# Editing a minibinder against S-adenosylmethionine decarboxylase

The target is S-adenosylmethionine decarboxylase from Bacteroidota.

Target sequence: MVANLAVTDLSKLTGFESFKNFIDMLVDQHNLCKVGEVYHDFQNGGYTGVVCLTESHLSIHTWPENQYLTFDVFLSNHLKDNRPVTRLLYQRVKEYFKATVLFEQIIDR

Starting binder: MSEVYTAKDKDGEISVHVLRKGDIVFFVGKEIDLKKDMLVGELFAYSRIENGKLKLIAIEETEKASPRAREVFEKVMEEYARRLQ

Here is the predicted structure of the unmutated complex.
């Protein structure tokens, strides 16, 4: 899943910590397993993040100056039936940001 | 468990994070322009350890990385694979 999302409430586009806490909550709530994560805050307040789970991995990049983010979520292993996890993560991220979908595409790889 | 490999030059920083749990190994490459303070490139590799050897399952480029960043990313994966033996 690859998506470009528009966001009117900029508070969640700045500083990665709130998003990290949100993802950690989802991991716990759905009994997912985090392998690791990487986050970086930029001076303009935007951030980039990667979270690697046993079932999937995700990448986020925020652009608060453009009221915009990109979000990618992929299967993490070769087991074909992990698609519900990617759909779950994407749906919850859209809700977290209260986002408007500008573009979304399901990419099978 | 995680490891970080960093290469810096005058224009930017390339970091490669090795994220491992059991037999699952992710490589995450980030290329940041230090002067502009912005993400330039981003690379993923998902792999597994099978019979003591690293098996690459998927590699993805979520942001187009420079040729140098790709070289660093690949070198880190190769070095990690050698250390497993």
């Amino acid at each position: 899943m690859v998506a470009n999302l528009a966001v009117t409430d900029l508070s969640k586009l700045t500083g990665f910590e709130s998003f990290k806490n949100f993802i950690d909550m989802l991991v716990d709530q759905h009994n997912l397993c985090k392998v690791g994560e990487v986050y970086h805050d930029f001076q303009n307040g935007g951030y980039t993040g990667v979270v690697c789970l046993t079932e999937s991995h995700l990448s986020i990049h925020t652009w608060p100056e453009n009221q915009y983010l990109t979000f990618d979520v992929f299967l993490s292993n070769h087991l074909k039936d992990n698609r519900p996890v990617t759909r779950l993560l994407y749906q919850r991220v859209k809700e977290y940001f209260k986002a408007t979908v500008l573009f979304e595409q399901i990419i099978d790889r | 468990m995680s490891e970080v490999y960093t290469a810096k030059d005058k224009d930017g920083e390339i970091s490669v994070h090795v994220l491992r749990k059991g037999d699952i190994v992710f490589f995450v490459g980030k290329e940041i322009d230090l002067k502009k303070d912005m993400l330039v490139g981003e690379l993923f590799a998902y792999s597994r350890i099978e019979n003591g050897k690293l098996k690459l399952i998927a590699i993805e480029e979520t942001e187009k990385a420079s040729p140098r960043a790709r070289e660093v990313f690949e070198k880190v994966m190769e070095e990690y694979a050698r250390r497993l033996q």

Every structure and binding outcome here is computed, and none has been measured.

## Glu42Tyr

In the starting design, our first incumbent, binder Glu42 hydrogen-bonds to target Ser59 and His61. How would predicted binding shift with Glu42Tyr?

Prediction: It weakens sharply, and the incumbent stays. The mutant cannot be placed reliably on the target, perhaps because a rigid ring is too bulky for this polar spot.

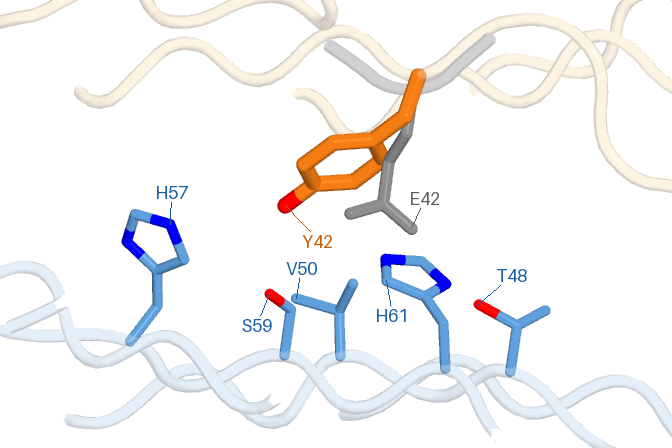
Glu42Tyr near target Ser59 and His61, with the old side chain gray, the new one orange and target residues blue. Each close-up shows one of several predicted models, with close polar atoms joined by dashes; the text follows the consensus of the predictions, so the two can differ.

## Phe26Trp and Glu63Phe

Binder Phe26 rests on target Val35, Cys52, His57 and Ser76, and binder Glu63 on target His61. Would you expect Phe26Trp with Glu63Phe to help?

Prediction: Yes, they should, and this mutant becomes the incumbent. Trp26 trades target Ser76 for Ser56 and hydrogen-bonds to the Leu53 backbone, which phenylalanine cannot do. Binder Phe63 meets target Trp63, and binder Tyr46 gains a hydrogen bond to the target Thr54 backbone. Either edit could be responsible.

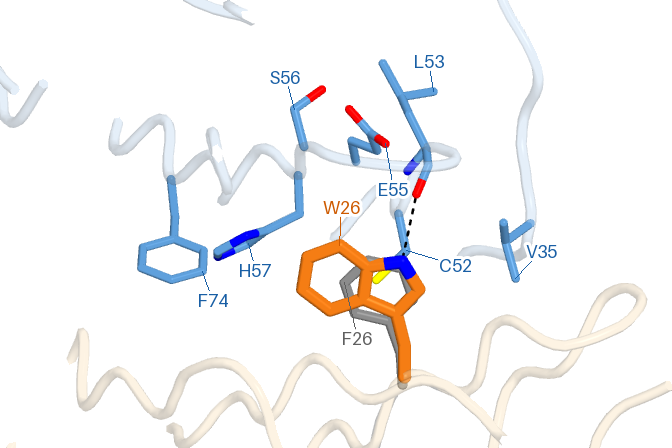
Phe26Trp among target Val35, Cys52, Leu53 and His57.

## Leu19Tyr, Ile24Leu and Glu60Leu

Binder Leu19 touches target Gly36 and Cys52, binder Ile24 touches target Thr54, and binder Glu60 lies on target Phe74 near the like-charged Asp72. Could Leu19Tyr, Ile24Leu and Glu60Leu boost predicted affinity?

Prediction: No, it falls steeply, so none is kept. No dependable complex emerges, leaving the culprit unknown.

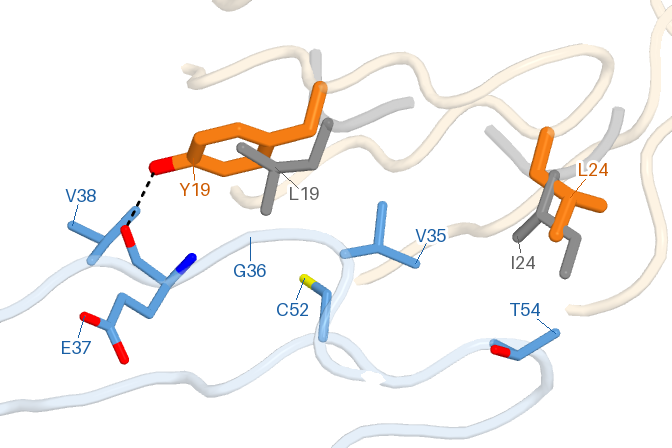
Leu19Tyr and Ile24Leu near target Gly36, Cys52 and Thr54.

## Ala58Phe

Binder Ala58, on the fifth strand, touches target Phe74. True or false: Ala58Phe favors binding in the model.

Prediction: False; it disfavors binding and is discarded. Phe58 meets target His57 instead, while binder Tyr46 loses packing against target Thr54 and Ser76. The ring may displace its neighbors, at a cost that a new salt bridge from binder Glu60 to target Arg109 does not repay.

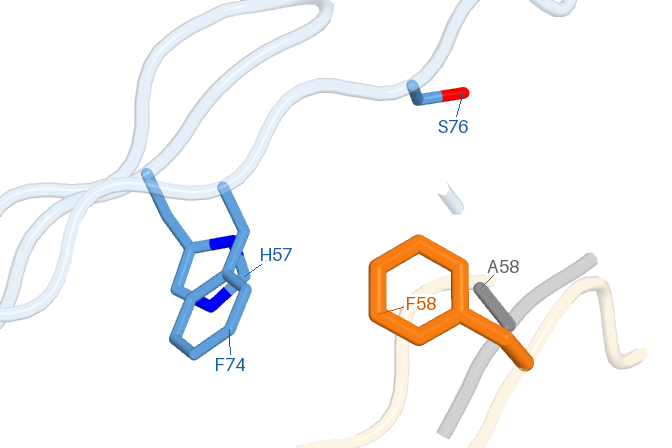
Ala58Phe near target His57, Phe74 and Ser76.

## Glu42Thr

Binder Glu42 still hydrogen-bonds to target Ser59 and His61. Would skipping Glu42Thr mean missing a better predicted binder?

Prediction: No, binding declines, and the incumbent stands. Thr42 only grazes target His61, so it seems too short to replace those bonds.

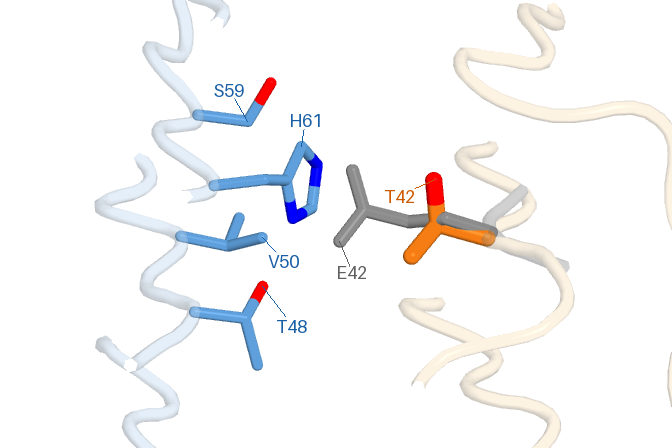
Glu42Thr facing target Ser59 and His61.

## His17Gln

Binder His17, on the second strand, leans on target Val38. Is modelled binding better after His17Gln, or not?

Prediction: It is much worse, so histidine stays. Gln17 touches the same valine, and the contacts do not explain the drop.

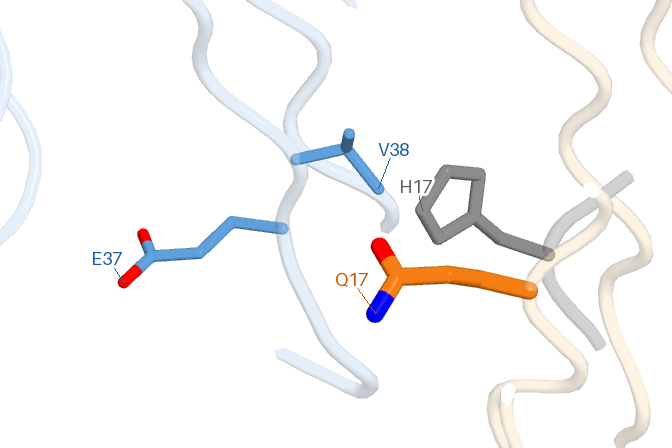
His17Gln beside target Glu37 and Val38.

## Phe44Ile, Tyr46Arg and Thr62Glu

Binder Phe44 covers target Val50, His57 and Ser59. Binder Tyr46 contacts target Thr54, Glu55 and Ser76, and binder Thr62 touches target Asp72. How would predicted binding shift with Phe44Ile, Tyr46Arg and Thr62Glu?

Prediction: It strengthens, giving a new incumbent. Ile44 retains target Val50 and His57, while Arg46 lies against target Glu55 and hydrogen-bonds to Ser76. Glu62 reaches target Phe74 but sits near the like-charged Asp72. Binder Glu60 gains a salt bridge to target Arg109, and binder Glu42 loses its bond to target Ser59. Better charge pairing may contribute, though no edit can be credited alone.

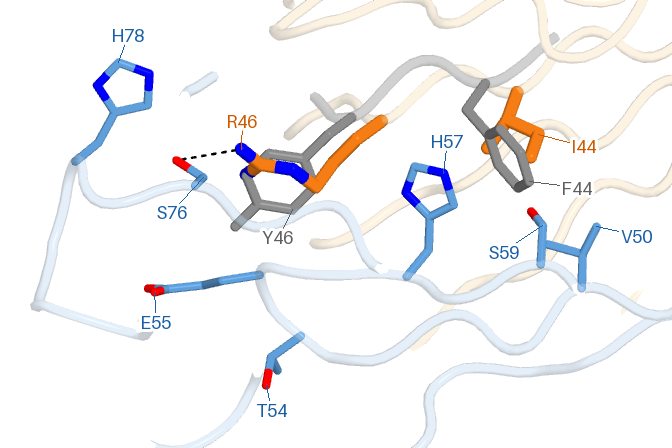
Phe44Ile and Tyr46Arg near target Val50, Glu55, His57 and Ser76.

## Met38Glu

Binder Met38 just brushes target Phe42. Would you expect Met38Glu to help?

Prediction: No, engagement seems unaffected, and the edit is not kept. Glu38 is equally peripheral, which probably explains the tolerance.

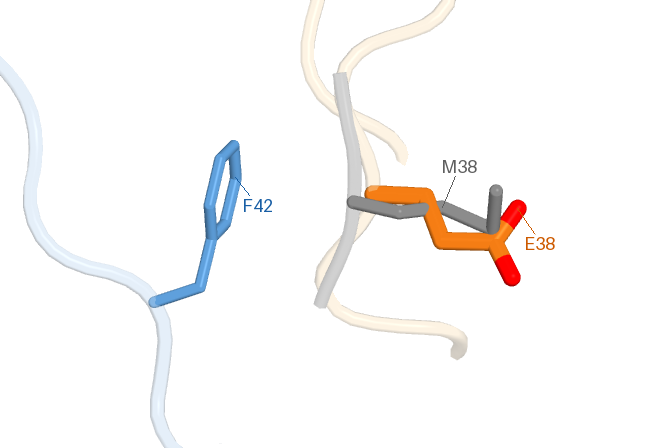
Met38Glu near target Phe42.

## Lys30Leu

Binder Lys30, on the third strand, contacts target Val38 and hydrogen-bonds to Thr48. Could Lys30Leu boost predicted affinity?

Prediction: Yes, and this mutant takes over as incumbent. Leu30 keeps only the contact with target Val38. A nonpolar side chain may suit that valine better than a charge, which is costly to strip of water even when it makes a hydrogen bond.

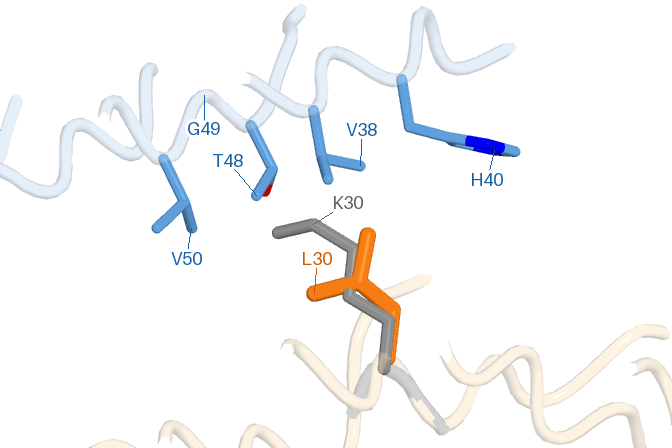
Lys30Leu near target Val38 and Thr48.

## Arg20Ile and Val28Arg

Binder Arg20 hardly reaches target Val35, while binder Val28 sits on target Val38 and Val50. True or false: Arg20Ile with Val28Arg favors binding in the model.

Prediction: False; the pair strongly disfavors it and is rejected. The mutant finds no reliable binding position. A long, charged arginine between nonpolar valines is the likelier cause, though it is not tested alone.

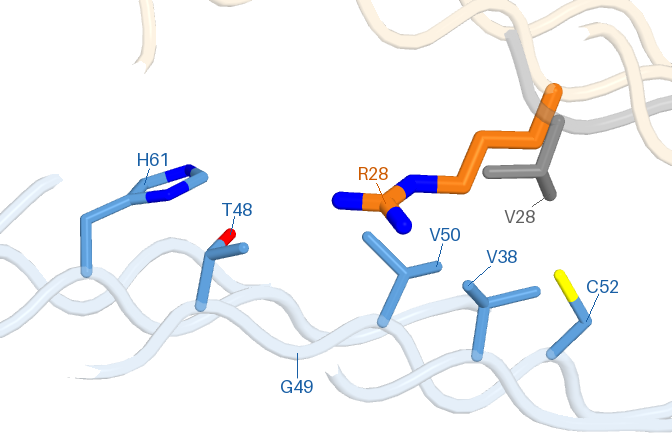
Val28Arg near target Val38 and Val50.

## Glu74Lys

Binder Glu74, in the helix, has no lasting target contact. Would skipping Glu74Lys mean missing a better predicted binder?

Prediction: No, it binds about the same, and the incumbent stays. Lys74 also stays clear of the target, so the charge reversal probably goes unfelt.

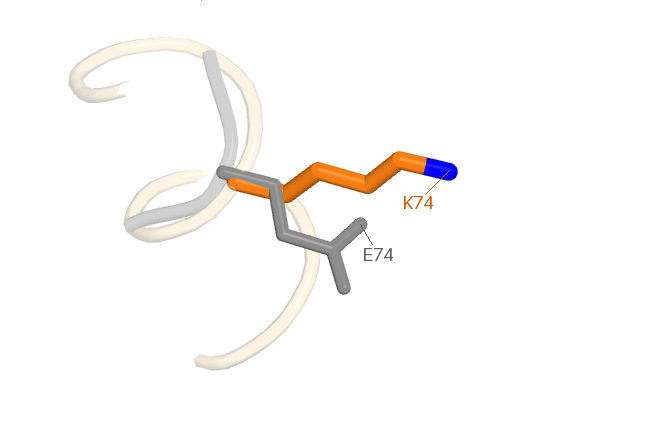
Glu74Lys, with no target residue close enough to draw.

## Ser47Thr and Glu74Lys

Neither binder Ser47, on the fourth strand, nor binder Glu74 steadily touches the target. Is modelled binding better after Ser47Thr with Glu74Lys, or not?

Prediction: It is essentially unchanged, so neither is kept. Both new residues remain off the interface, and binder Glu62 merely switches its hydrogen bond from target His57 to His61.

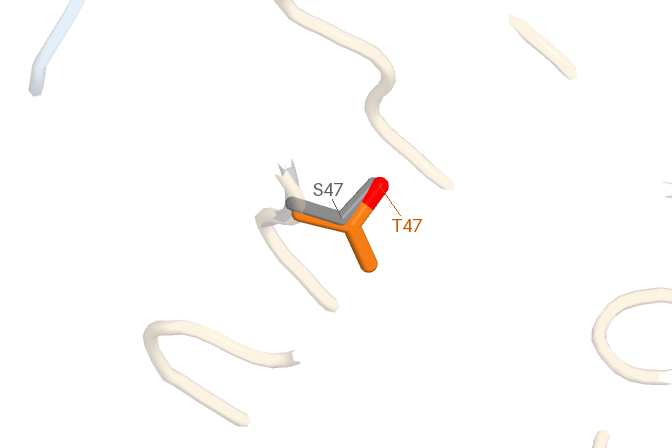
Ser47Thr, with no target residue near enough to show.

## Leu19Lys and Arg46Lys

Binder Leu19 now spans target Gly36, Glu37 and Cys52, and binder Arg46 rests on target Glu55. How would predicted binding shift with Leu19Lys and Arg46Lys?

Prediction: It weakens, and the incumbent holds. Lys19 touches target Val35 and Gly36 but loses Glu37 and Cys52. Lys46 leaves target Glu55 to hydrogen-bond with the Thr54 backbone. Lost packing at either position could be the reason.

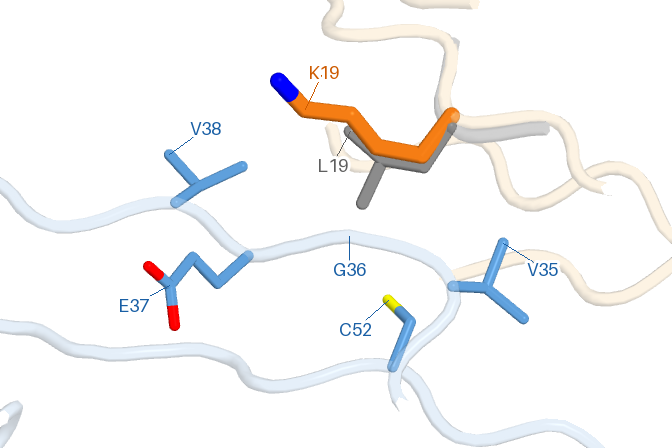
Leu19Lys near target Val35, Gly36, Glu37 and Cys52.

## Val28Leu and Ile32Val

Binder Val28 contacts target Val38 and Val50, and binder Ile32 contacts target His40 and Phe42. Would you expect Val28Leu with Ile32Val to help?

Prediction: No, they should hinder engagement severely, and both are discarded. Leu28 keeps its partners, but binder Ile44 loses target Val50, and Val32 makes no steady contact. Crowding at one position, insufficient reach at the other, or both may be responsible.

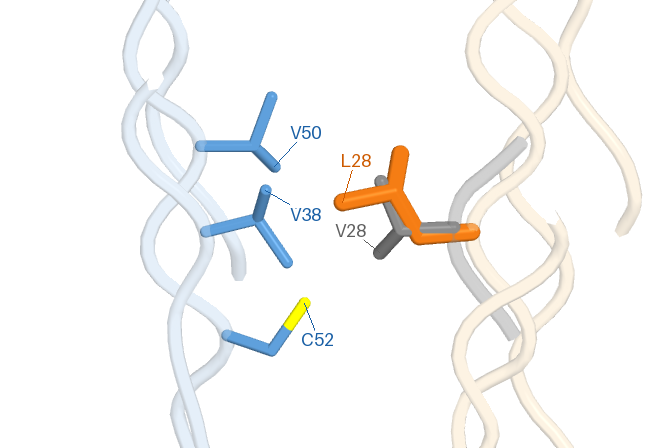
Val28Leu against target Val38 and Val50.

## Leu19His and Glu42Ile

Binder Leu19 lies across target Gly36, Glu37 and Cys52, and binder Glu42 hydrogen-bonds to target His61. Could Leu19His with Glu42Ile boost predicted affinity?

Prediction: No, binding likely declines, so the incumbent remains. His19 hydrogen-bonds to the target Glu37 backbone but loses Cys52, while Ile42 only skims target Val50 and His61. Binder Ile44 and Glu62 also lose target His57. These losses apparently outweigh the gains.

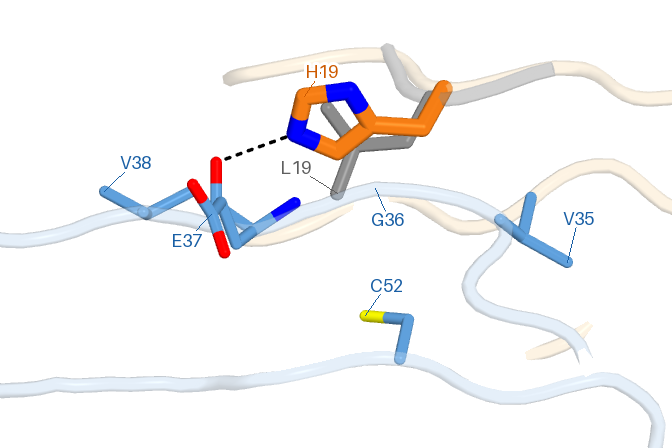
Leu19His near target Gly36, Glu37 and Cys52.

## Trp26Phe and Glu42Val

Binder Trp26 nestles among target Val35, Cys52, Ser56 and His57 and hydrogen-bonds to the Leu53 backbone. Binder Glu42 bonds to target His61. True or false: Trp26Phe with Glu42Val favors binding in the model.

Prediction: False; binding stays about level, and the incumbent is retained. Phe26 contacts target Val35, Cys52 and Leu53, while Val42 scarcely reaches target His61. Neither lost hydrogen bond seems essential here, possibly because binder Glu62 now bonds to target His61 and binder Phe63 meets target Trp63.

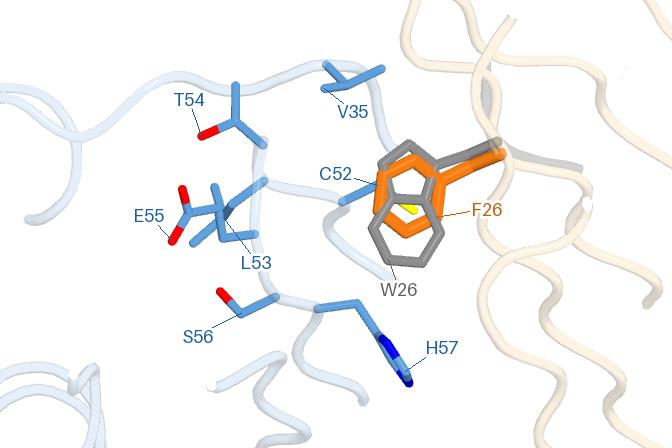
Trp26Phe near target Val35, Cys52 and Leu53.

## Leu19Trp and Lys21Ile

Binder Leu19 touches target Gly36, Glu37 and Cys52, and binder Lys21 touches target Cys33 and Val35. Would skipping Leu19Trp with Lys21Ile mean missing a better predicted binder?

Prediction: No, binding declines, and neither is kept. Trp19 adds target Val35 and Val38, but binder Val28 loses target Val38 and Ile21 loses target Cys33. The large ring may be taking over existing packing more than adding to it.

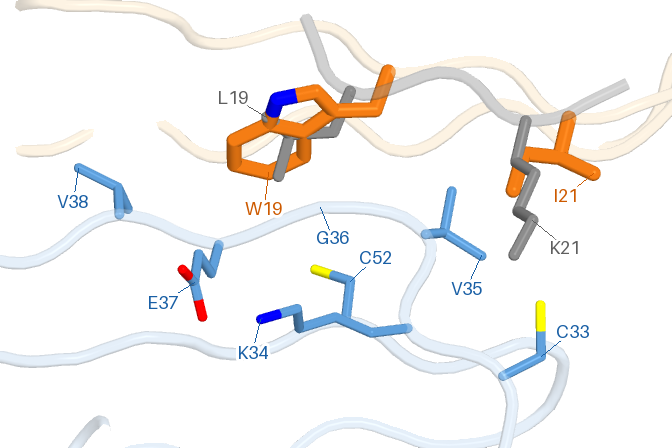
Leu19Trp and Lys21Ile along target Cys33 to Val38.

## The best design

The best design carries Phe26Trp, Lys30Leu, Phe44Ile, Tyr46Arg, Thr62Glu and Glu63Phe. It is predicted to bind far better than the start, with a confidently modelled interface.

Final binder: MSEVYTAKDKDGEISVHVLRKGDIVWFVGLEIDLKKDMLVGELIARSRIENGKLKLIAIEEEFKASPRAREVFEKVMEEYARRLQ

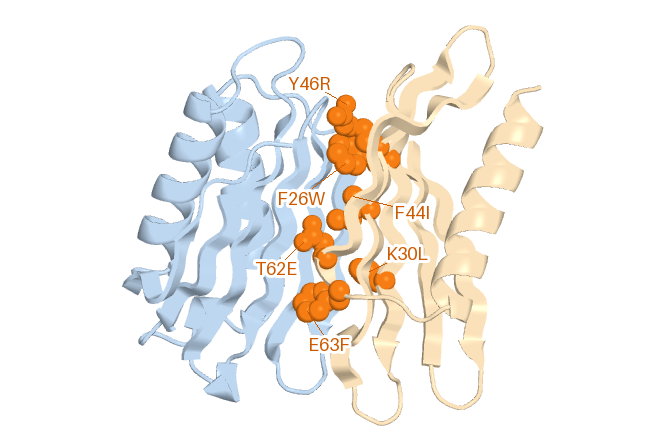
The final complex, with the target pale blue, the binder pale orange and changed side chains as orange spheres.

## What this target wants

The predictions favor nonpolar side chains fitted to the target's strands at Val35, Val38, Val50 and Cys52. On the binder, that means leucine at 19, an aromatic at 26, valine at 28, leucine at 30 and isoleucine at 44, with Ile32 reaching target His40 and Phe42. Of the gains, only Lys30Leu is isolated. Binder His17 is also worth preserving, for unclear reasons.

Around this patch, the favored design places binder Arg46 beside target Glu55, binder Glu60 against target Arg109, and binder Glu62 and Phe63 near target His57 and His61. Glutamate suits binder position 42, although valine is tolerated in one paired mutant. The edits at binder positions 38, 47 and 74 matter little.

The predictions disfavor tyrosine or threonine at binder position 42 and phenylalanine at 58. Every mutant that alters binder Leu19 or Val28 also fares worse, though always with other edits present.